# Fitting a helical minibinder to the ribonuclease P protein

The target was the protein component of ribonuclease P from Alphaproteobacteria: MMSCDIQSIKKRVDFIKLSKEGLSSPQEGLVLQVISNKEDTKHQLIRFGVTATKKIGNAVIRNKCKRKLRVLAKDVLLKYAKKNSYYVLIARNTTYNRNISLLKTDLLNALKETKYIKKI

The starting design was a minibinder of 65 residues: QKEEEEEEEDELMEAFLERFISGILRFIDKNPGLSIEENKEGTRRIFEYVEAEHEARRKKLKKQQ

The site spanned both strands and helices of the target. The binder's first helix ran from target Arg12 and Ile16, past Thr51, Thr53 and Ile90, toward Lys55, Arg92 and Pro26. Its second helix met target Lys20, Leu23, Ser24 and Glu113. All structures and binding effects described here were model predictions, and experiments might show something different.

## The second helix and the target's strands

Mutating binder isoleucine 36 to phenylalanine probably impaired binding severely relative to the start. The ring kept the contacts with target Leu23 and Glu113 and reached Thr114, but binder Thr43 lost its hydrogen bond to target Ser24. The extra contact may not have made up for that bond in this setting.

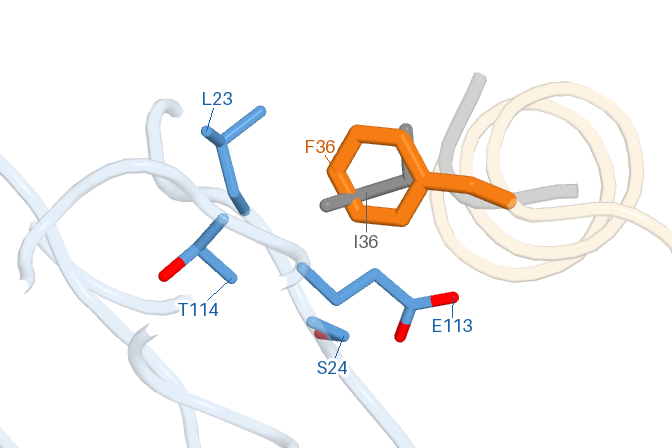
Binder isoleucine 36 (gray) to phenylalanine (orange), with target Leu23, Ser24, Glu113 and Thr114 in blue. Here and below, any dashes link polar atoms that lie close in one sampled model; the description keeps to bonds found in a majority of the models.

The predicted effect on affinity of binder isoleucine 36 to asparagine was detrimental. Asparagine formed a hydrogen bond to the backbone of target Glu113 but gave up Leu23, while binder Met13 and Phe16 lost contact with target Ile16. The lost nonpolar packing plausibly outweighed the new bond, and the start remained the best design so far.

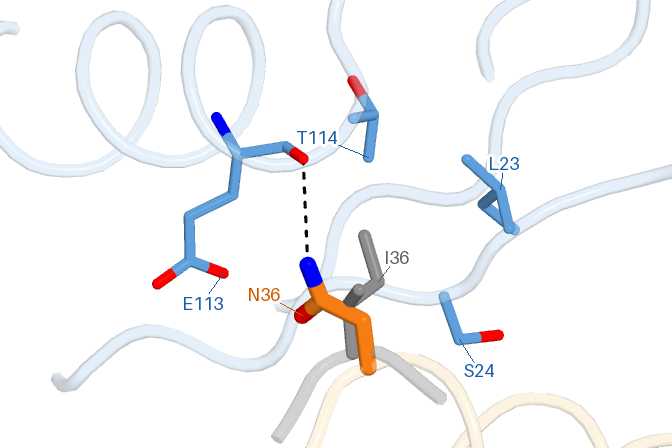
Binder isoleucine 36 to asparagine, beside target Leu23 and Glu113.

Against the start, phenylalanine 16 to leucine, isoleucine 21 to aspartate and phenylalanine 47 to tyrosine were together predicted to make a poorer binder. Binder Leu16 still met target Ile16, and Asp21 hydrogen-bonded to target Thr51 but no longer rested against Thr53. Binder Tyr47 kept target Lys20 while losing Ile16, and the bond from binder Thr43 to target Ser24 disappeared. No single mutation could be blamed.

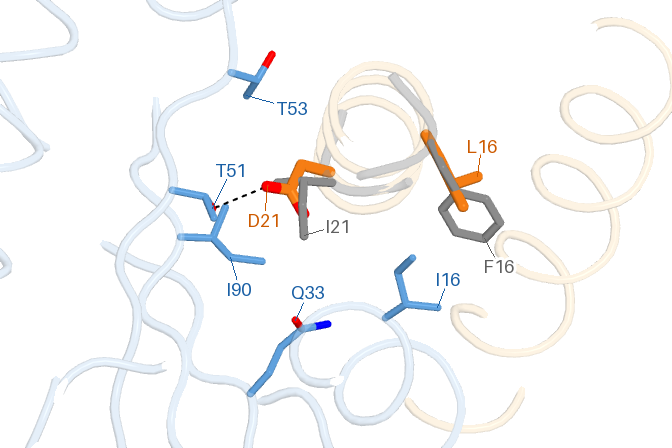
Binder isoleucine 21 to aspartate and phenylalanine 16 to leucine, with target Ile16, Thr51, Thr53 and Ile90.

Next came binder isoleucine 21 to aspartate, isoleucine 36 to phenylalanine and lysine 40 to asparagine: predicted binding improved. Binder Asp21 hydrogen-bonded to target Thr51 while lying against Thr53 and Ile90, and binder Phe36 covered target Leu23, Glu113 and Thr114. Binder Asn40 kept lysine's contact with target Leu23 and added a hydrogen bond to the Ser24 backbone, perhaps compensating for the bond that binder Thr43 again lost.

Both Asp21 and Phe36 had appeared in weaker designs, suggesting that their value depended on the surrounding residues. Asn40 was never tested alone, so the credit belonged to the combination. All three mutations were carried forward as the best design so far.

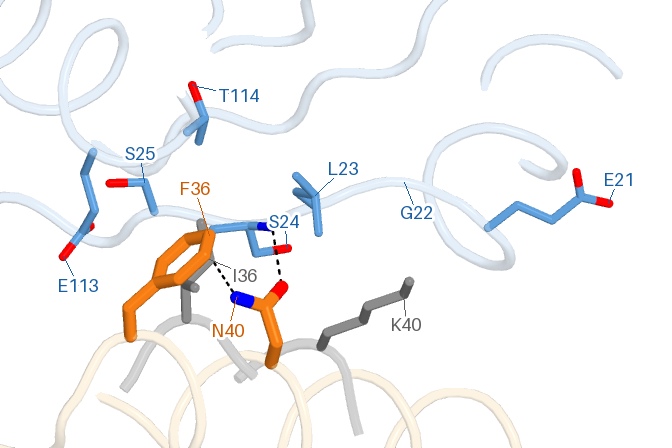
Binder isoleucine 36 to phenylalanine and lysine 40 to asparagine, with target Leu23, Ser24, Glu113 and Thr114.

## Along the first helix

Against the best design so far, binder aspartate 21 to histidine likely tied on binding. Histidine preserved the hydrogen bond to target Thr51 and the contact with Ile90, which suggested that a negative charge was not essential here. Elsewhere, binder Glu14 lost its salt bridge to target Arg12 with no evident net cost. Asp21 stayed.

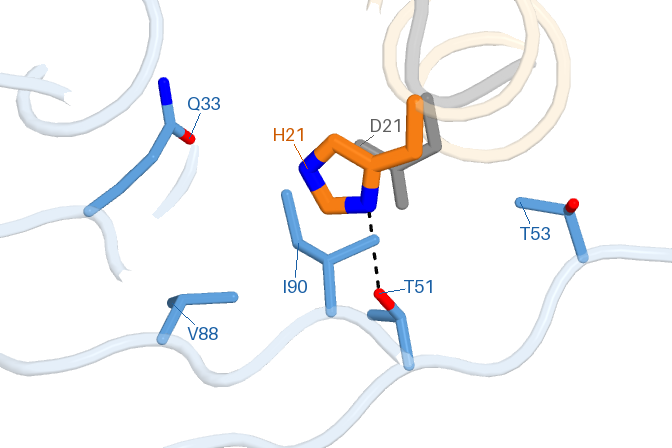
Binder aspartate 21 to histidine, near target Thr51, Thr53 and Ile90.

Changing binder phenylalanine 16 to tyrosine probably impaired binding. Either ring lay against target Ile16, but binder Met13 lost target Val13, and binder Ser22 lost its hydrogen bond to target Thr53. The added hydroxyl offered nothing to a nonpolar neighbor and may have nudged the helix out of place.

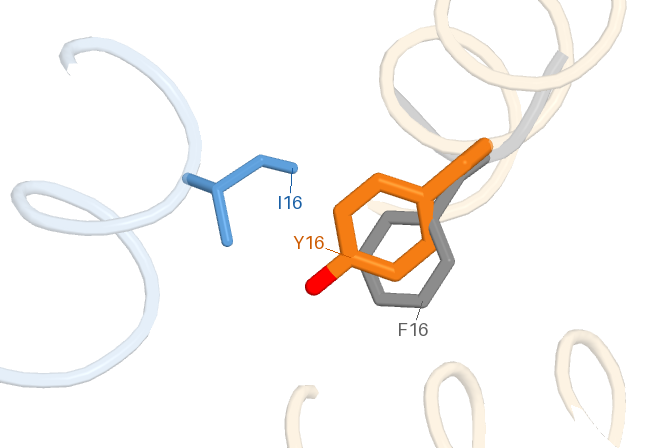
Binder phenylalanine 16 to tyrosine, beside target Ile16.

No effect on affinity was expected from binder arginine 26 to methionine. Arginine had only grazed target Lys55, whereas methionine settled against it. Removing a positive charge near a lysine made chemical sense, but it brought no clear gain and was not kept.

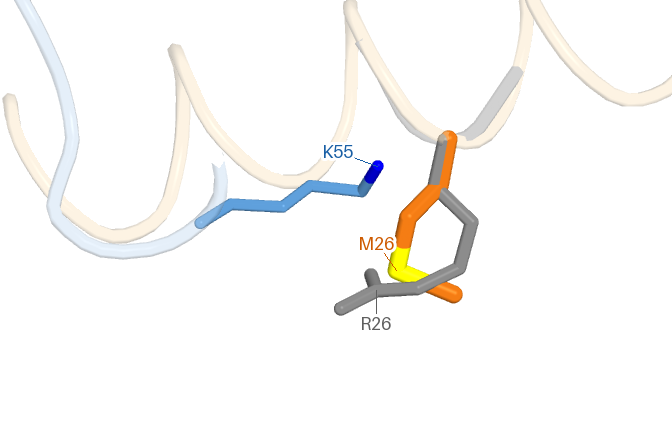
Binder arginine 26 to methionine, beside target Lys55.

## Around target Thr53 and the Arg12 to Lys20 helix

Compared with the best design so far, glutamate 18 to valine, phenylalanine 36 to valine and threonine 43 to serine were predicted to leave a far poorer binder. Binder Glu18 had hydrogen-bonded to target Thr53 and the Lys54 backbone, while the short, nonpolar valine made no lasting contact. Binder Val36 retained only target Glu113. Although binder Ser43 bonded to target Ser24, both helices had lost contacts, and either loss could have driven the result.

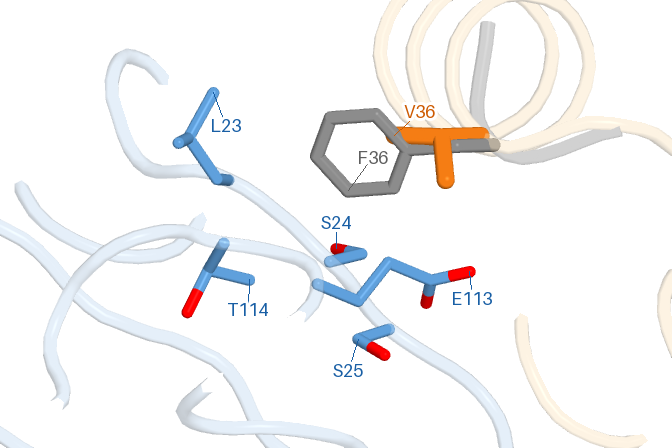
Binder phenylalanine 36 to valine, with target Leu23, Glu113 and Thr114.

The following design combined binder methionine 13 to glutamate, leucine 17 to tyrosine and aspartate 21 to asparagine: modelled binding worsened. Binder Met13 and Leu17 had together covered target Arg12, Val13, Phe15 and Ile16, but their replacements kept firm contact only with Phe15. Binder Asn21 scarcely reached target Thr51, Thr53 or Ile90, and binder Glu14 lost its salt bridge to target Arg12. The losses were too widespread to assign to one mutation.

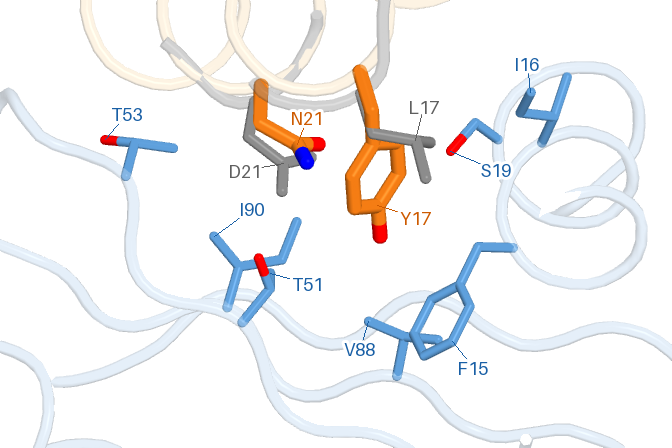
Binder leucine 17 to tyrosine and aspartate 21 to asparagine, with target Phe15, Ile16, Thr51 and Ile90.

Against the best design so far, binder phenylalanine 20 to leucine likely won on binding. Phenylalanine had rested on target Ser19, which leucine only brushed, and some packing elsewhere also faded, including that of binder Leu25 against target Arg92. The contacts did not explain the gain. Leu20 was carried forward, joining Asp21, Phe36 and Asn40.

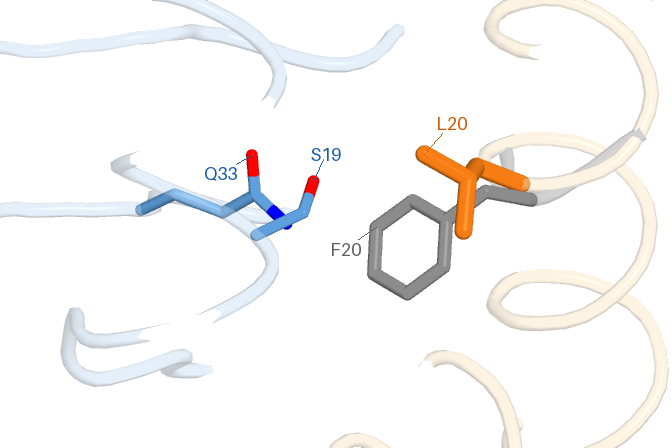
Binder phenylalanine 20 to leucine, near target Ser19 and Gln33.

Mutating binder phenylalanine 47 to methionine probably weakened binding greatly. The ring had spanned target Ile16, Ser19 and Lys20, whereas methionine met only Ser19. Binder Glu51 gained a salt bridge to target Lys20, while binder Asp10 lost its bridge to target Arg12. A slim, flexible chain seemed a poor substitute for a broad ring on this helix surface.

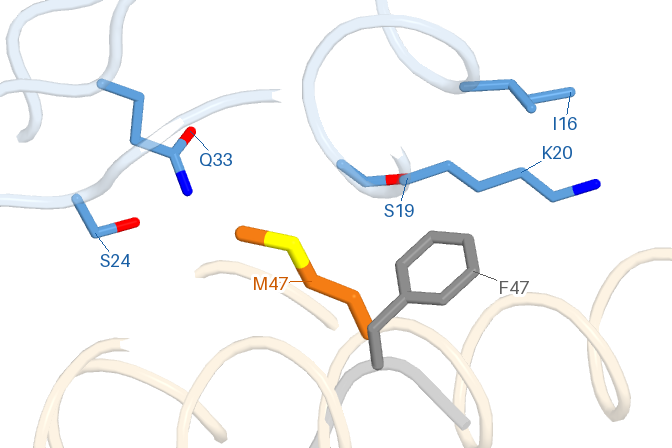
Binder phenylalanine 47 to methionine, with target Ile16, Ser19 and Lys20.

For binder phenylalanine 47 to tyrosine, the expected effect on affinity was negligible. Tyrosine covered target Ile16, Ser19 and Lys20 just as phenylalanine had, supporting the idea that the ring was what mattered. Phe47 was retained.

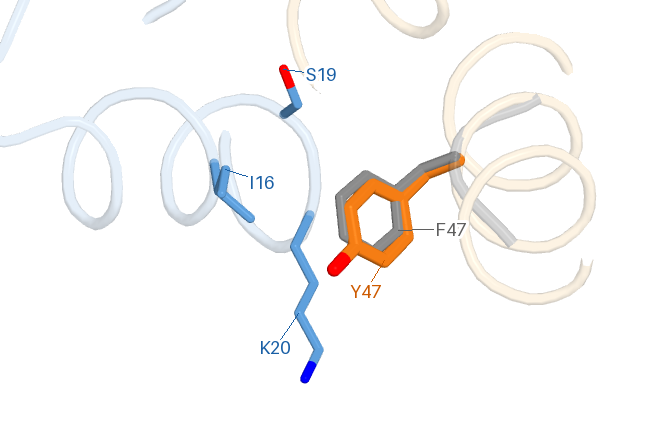
Binder phenylalanine 47 to tyrosine, with target Ile16, Ser19 and Lys20.

## Target Ser24, Pro26 and their surroundings

Relative to the best design so far, binder isoleucine 28 to alanine was predicted to leave binding about unchanged. Isoleucine had sat against target Pro26 and Val31, and alanine made only faint contact with Pro26 and Arg92. Binder Asn39 gained a hydrogen bond to the backbone of target Ser24, so either that bond compensated or the packing had contributed little. Ile28 stayed.

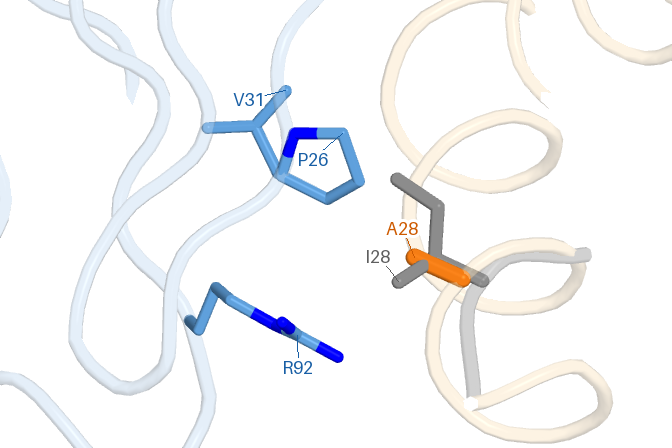
Binder isoleucine 28 to alanine, near target Pro26, Val31 and Arg92.

Then came binder threonine 43 to tyrosine: computed binding held steady. The larger side chain turned a marginal contact with target Ser24 into a fuller one. However, binder Asp29 lost its salt bridge to target Lys55, and binder Asn39 left target Pro26. These effects may have cancelled out, and the mutation was not kept.

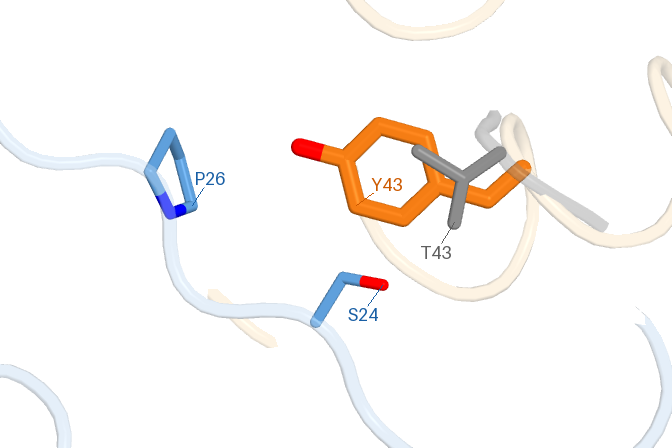
Binder threonine 43 to tyrosine, beside target Ser24 and Pro26.

Against the best design so far, binder aspartate 21 to tryptophan, threonine 43 to tyrosine and phenylalanine 47 to glutamate likely lost on binding. Binder Trp21 reached target Phe15 and exchanged the hydrogen bond to Thr51 for one to Gln33, while binder Tyr43 again met target Ser24. Binder Glu47 kept target Lys20 but abandoned Ile16 and Ser19. Losing that ring was a plausible cause, given the methionine result, though this design did not isolate it.

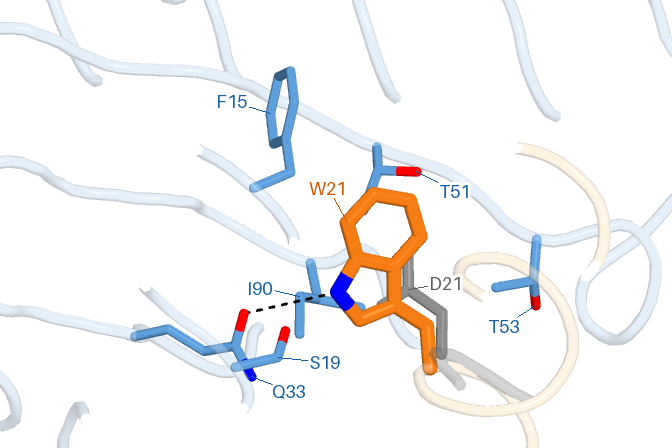
Binder aspartate 21 to tryptophan, with target Phe15, Gln33, Thr51 and Ile90.

Changing binder phenylalanine 36 to tryptophan probably impaired binding. Tryptophan kept target Leu23, Glu113 and Thr114 and even added a hydrogen bond to the Ser24 backbone, but binder Asn40 lost its packing against target Leu23. The bulkier ring may have crowded its neighbor, and Phe36 stayed.

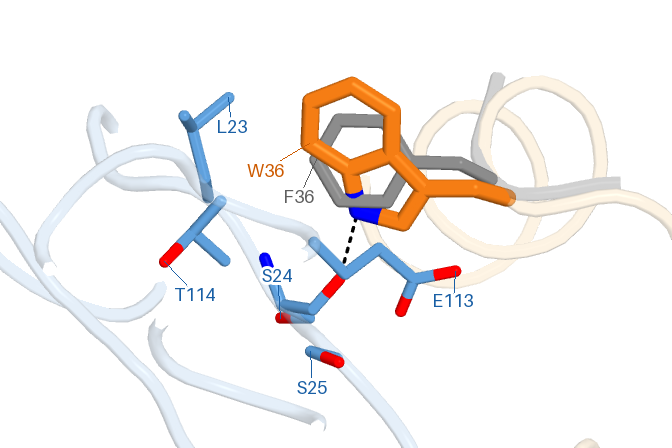
Binder phenylalanine 36 to tryptophan, with target Leu23, Ser24, Glu113 and Thr114.

The predicted effect on affinity of mutating binder arginine 26, isoleucine 28 and aspartate 29 all to tryptophan was detrimental. Binder Trp28 spread across target Ser24, Pro26, Val31 and Ile90, but binder Trp26 found no stable partner. Replacing Asp29 removed its salt bridges to target Lys55 and Arg92, and binder Asp21 lost target Ile90. The added bulk apparently did not repay those losses.

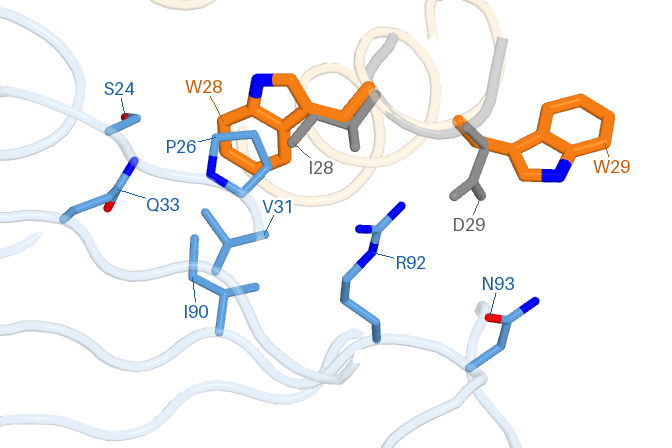
Binder isoleucine 28 and aspartate 29 to tryptophan, with target Pro26, Val31, Ile90 and Arg92.

## The whole interface

The best design overall carried phenylalanine 20 to leucine, isoleucine 21 to aspartate, isoleucine 36 to phenylalanine and lysine 40 to asparagine. It was predicted to bind far better than the start, and its interface was modelled with confidence.

Its sequence was: QKEEEEEEEDELMEAFLERLDSGILRFIDKNPGLSFEENNEGTRRIFEYVEAEHEARRKKLKKQQ

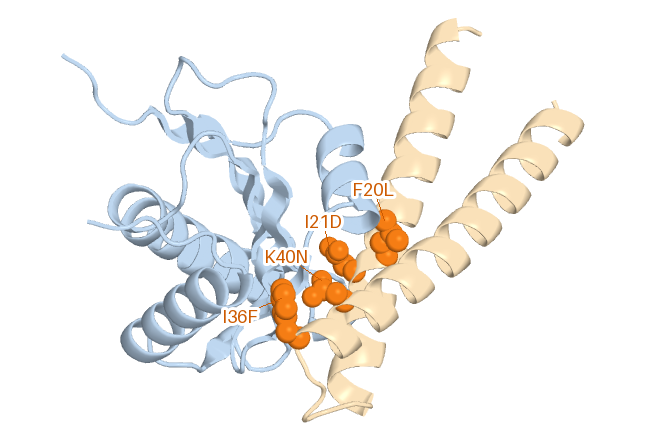
The final complex, with the target in pale blue, the binder in pale orange and the side chains that differ from the start as orange spheres.

On the binder's first helix, the predictions favored nonpolar Met13, Phe16 and Leu17 around target Ile16, with leucine preferred to phenylalanine at position 20. The middle of that helix was polar: Glu18, Asp21 and Ser22 supplied hydrogen bonds to target Thr51, Thr53 and the Lys54 backbone, and histidine was an acceptable alternative at 21. Acidic side chains met the target's positive charges, with binder Asp10 and Glu14 facing target Arg12, and binder Asp29 facing target Lys55 and Arg92. Many of these roles were inferred from contacts or combined mutations, so they remained less certain.

On the second helix, the predictions favored an aromatic ring at position 47, either phenylalanine or tyrosine, across target Ile16, Ser19 and Lys20. They favored Phe36 over target Leu23 when it came with binder Asn40 and Asp21, but not on its own. Binder positions 26, 28 and 43 tolerated the single mutations tried. The changes to avoid were methionine at 47, tyrosine at 16, asparagine or tryptophan at 36, and combinations that stripped away the hydrogen bonds of Glu18 or the salt bridges of Asp29.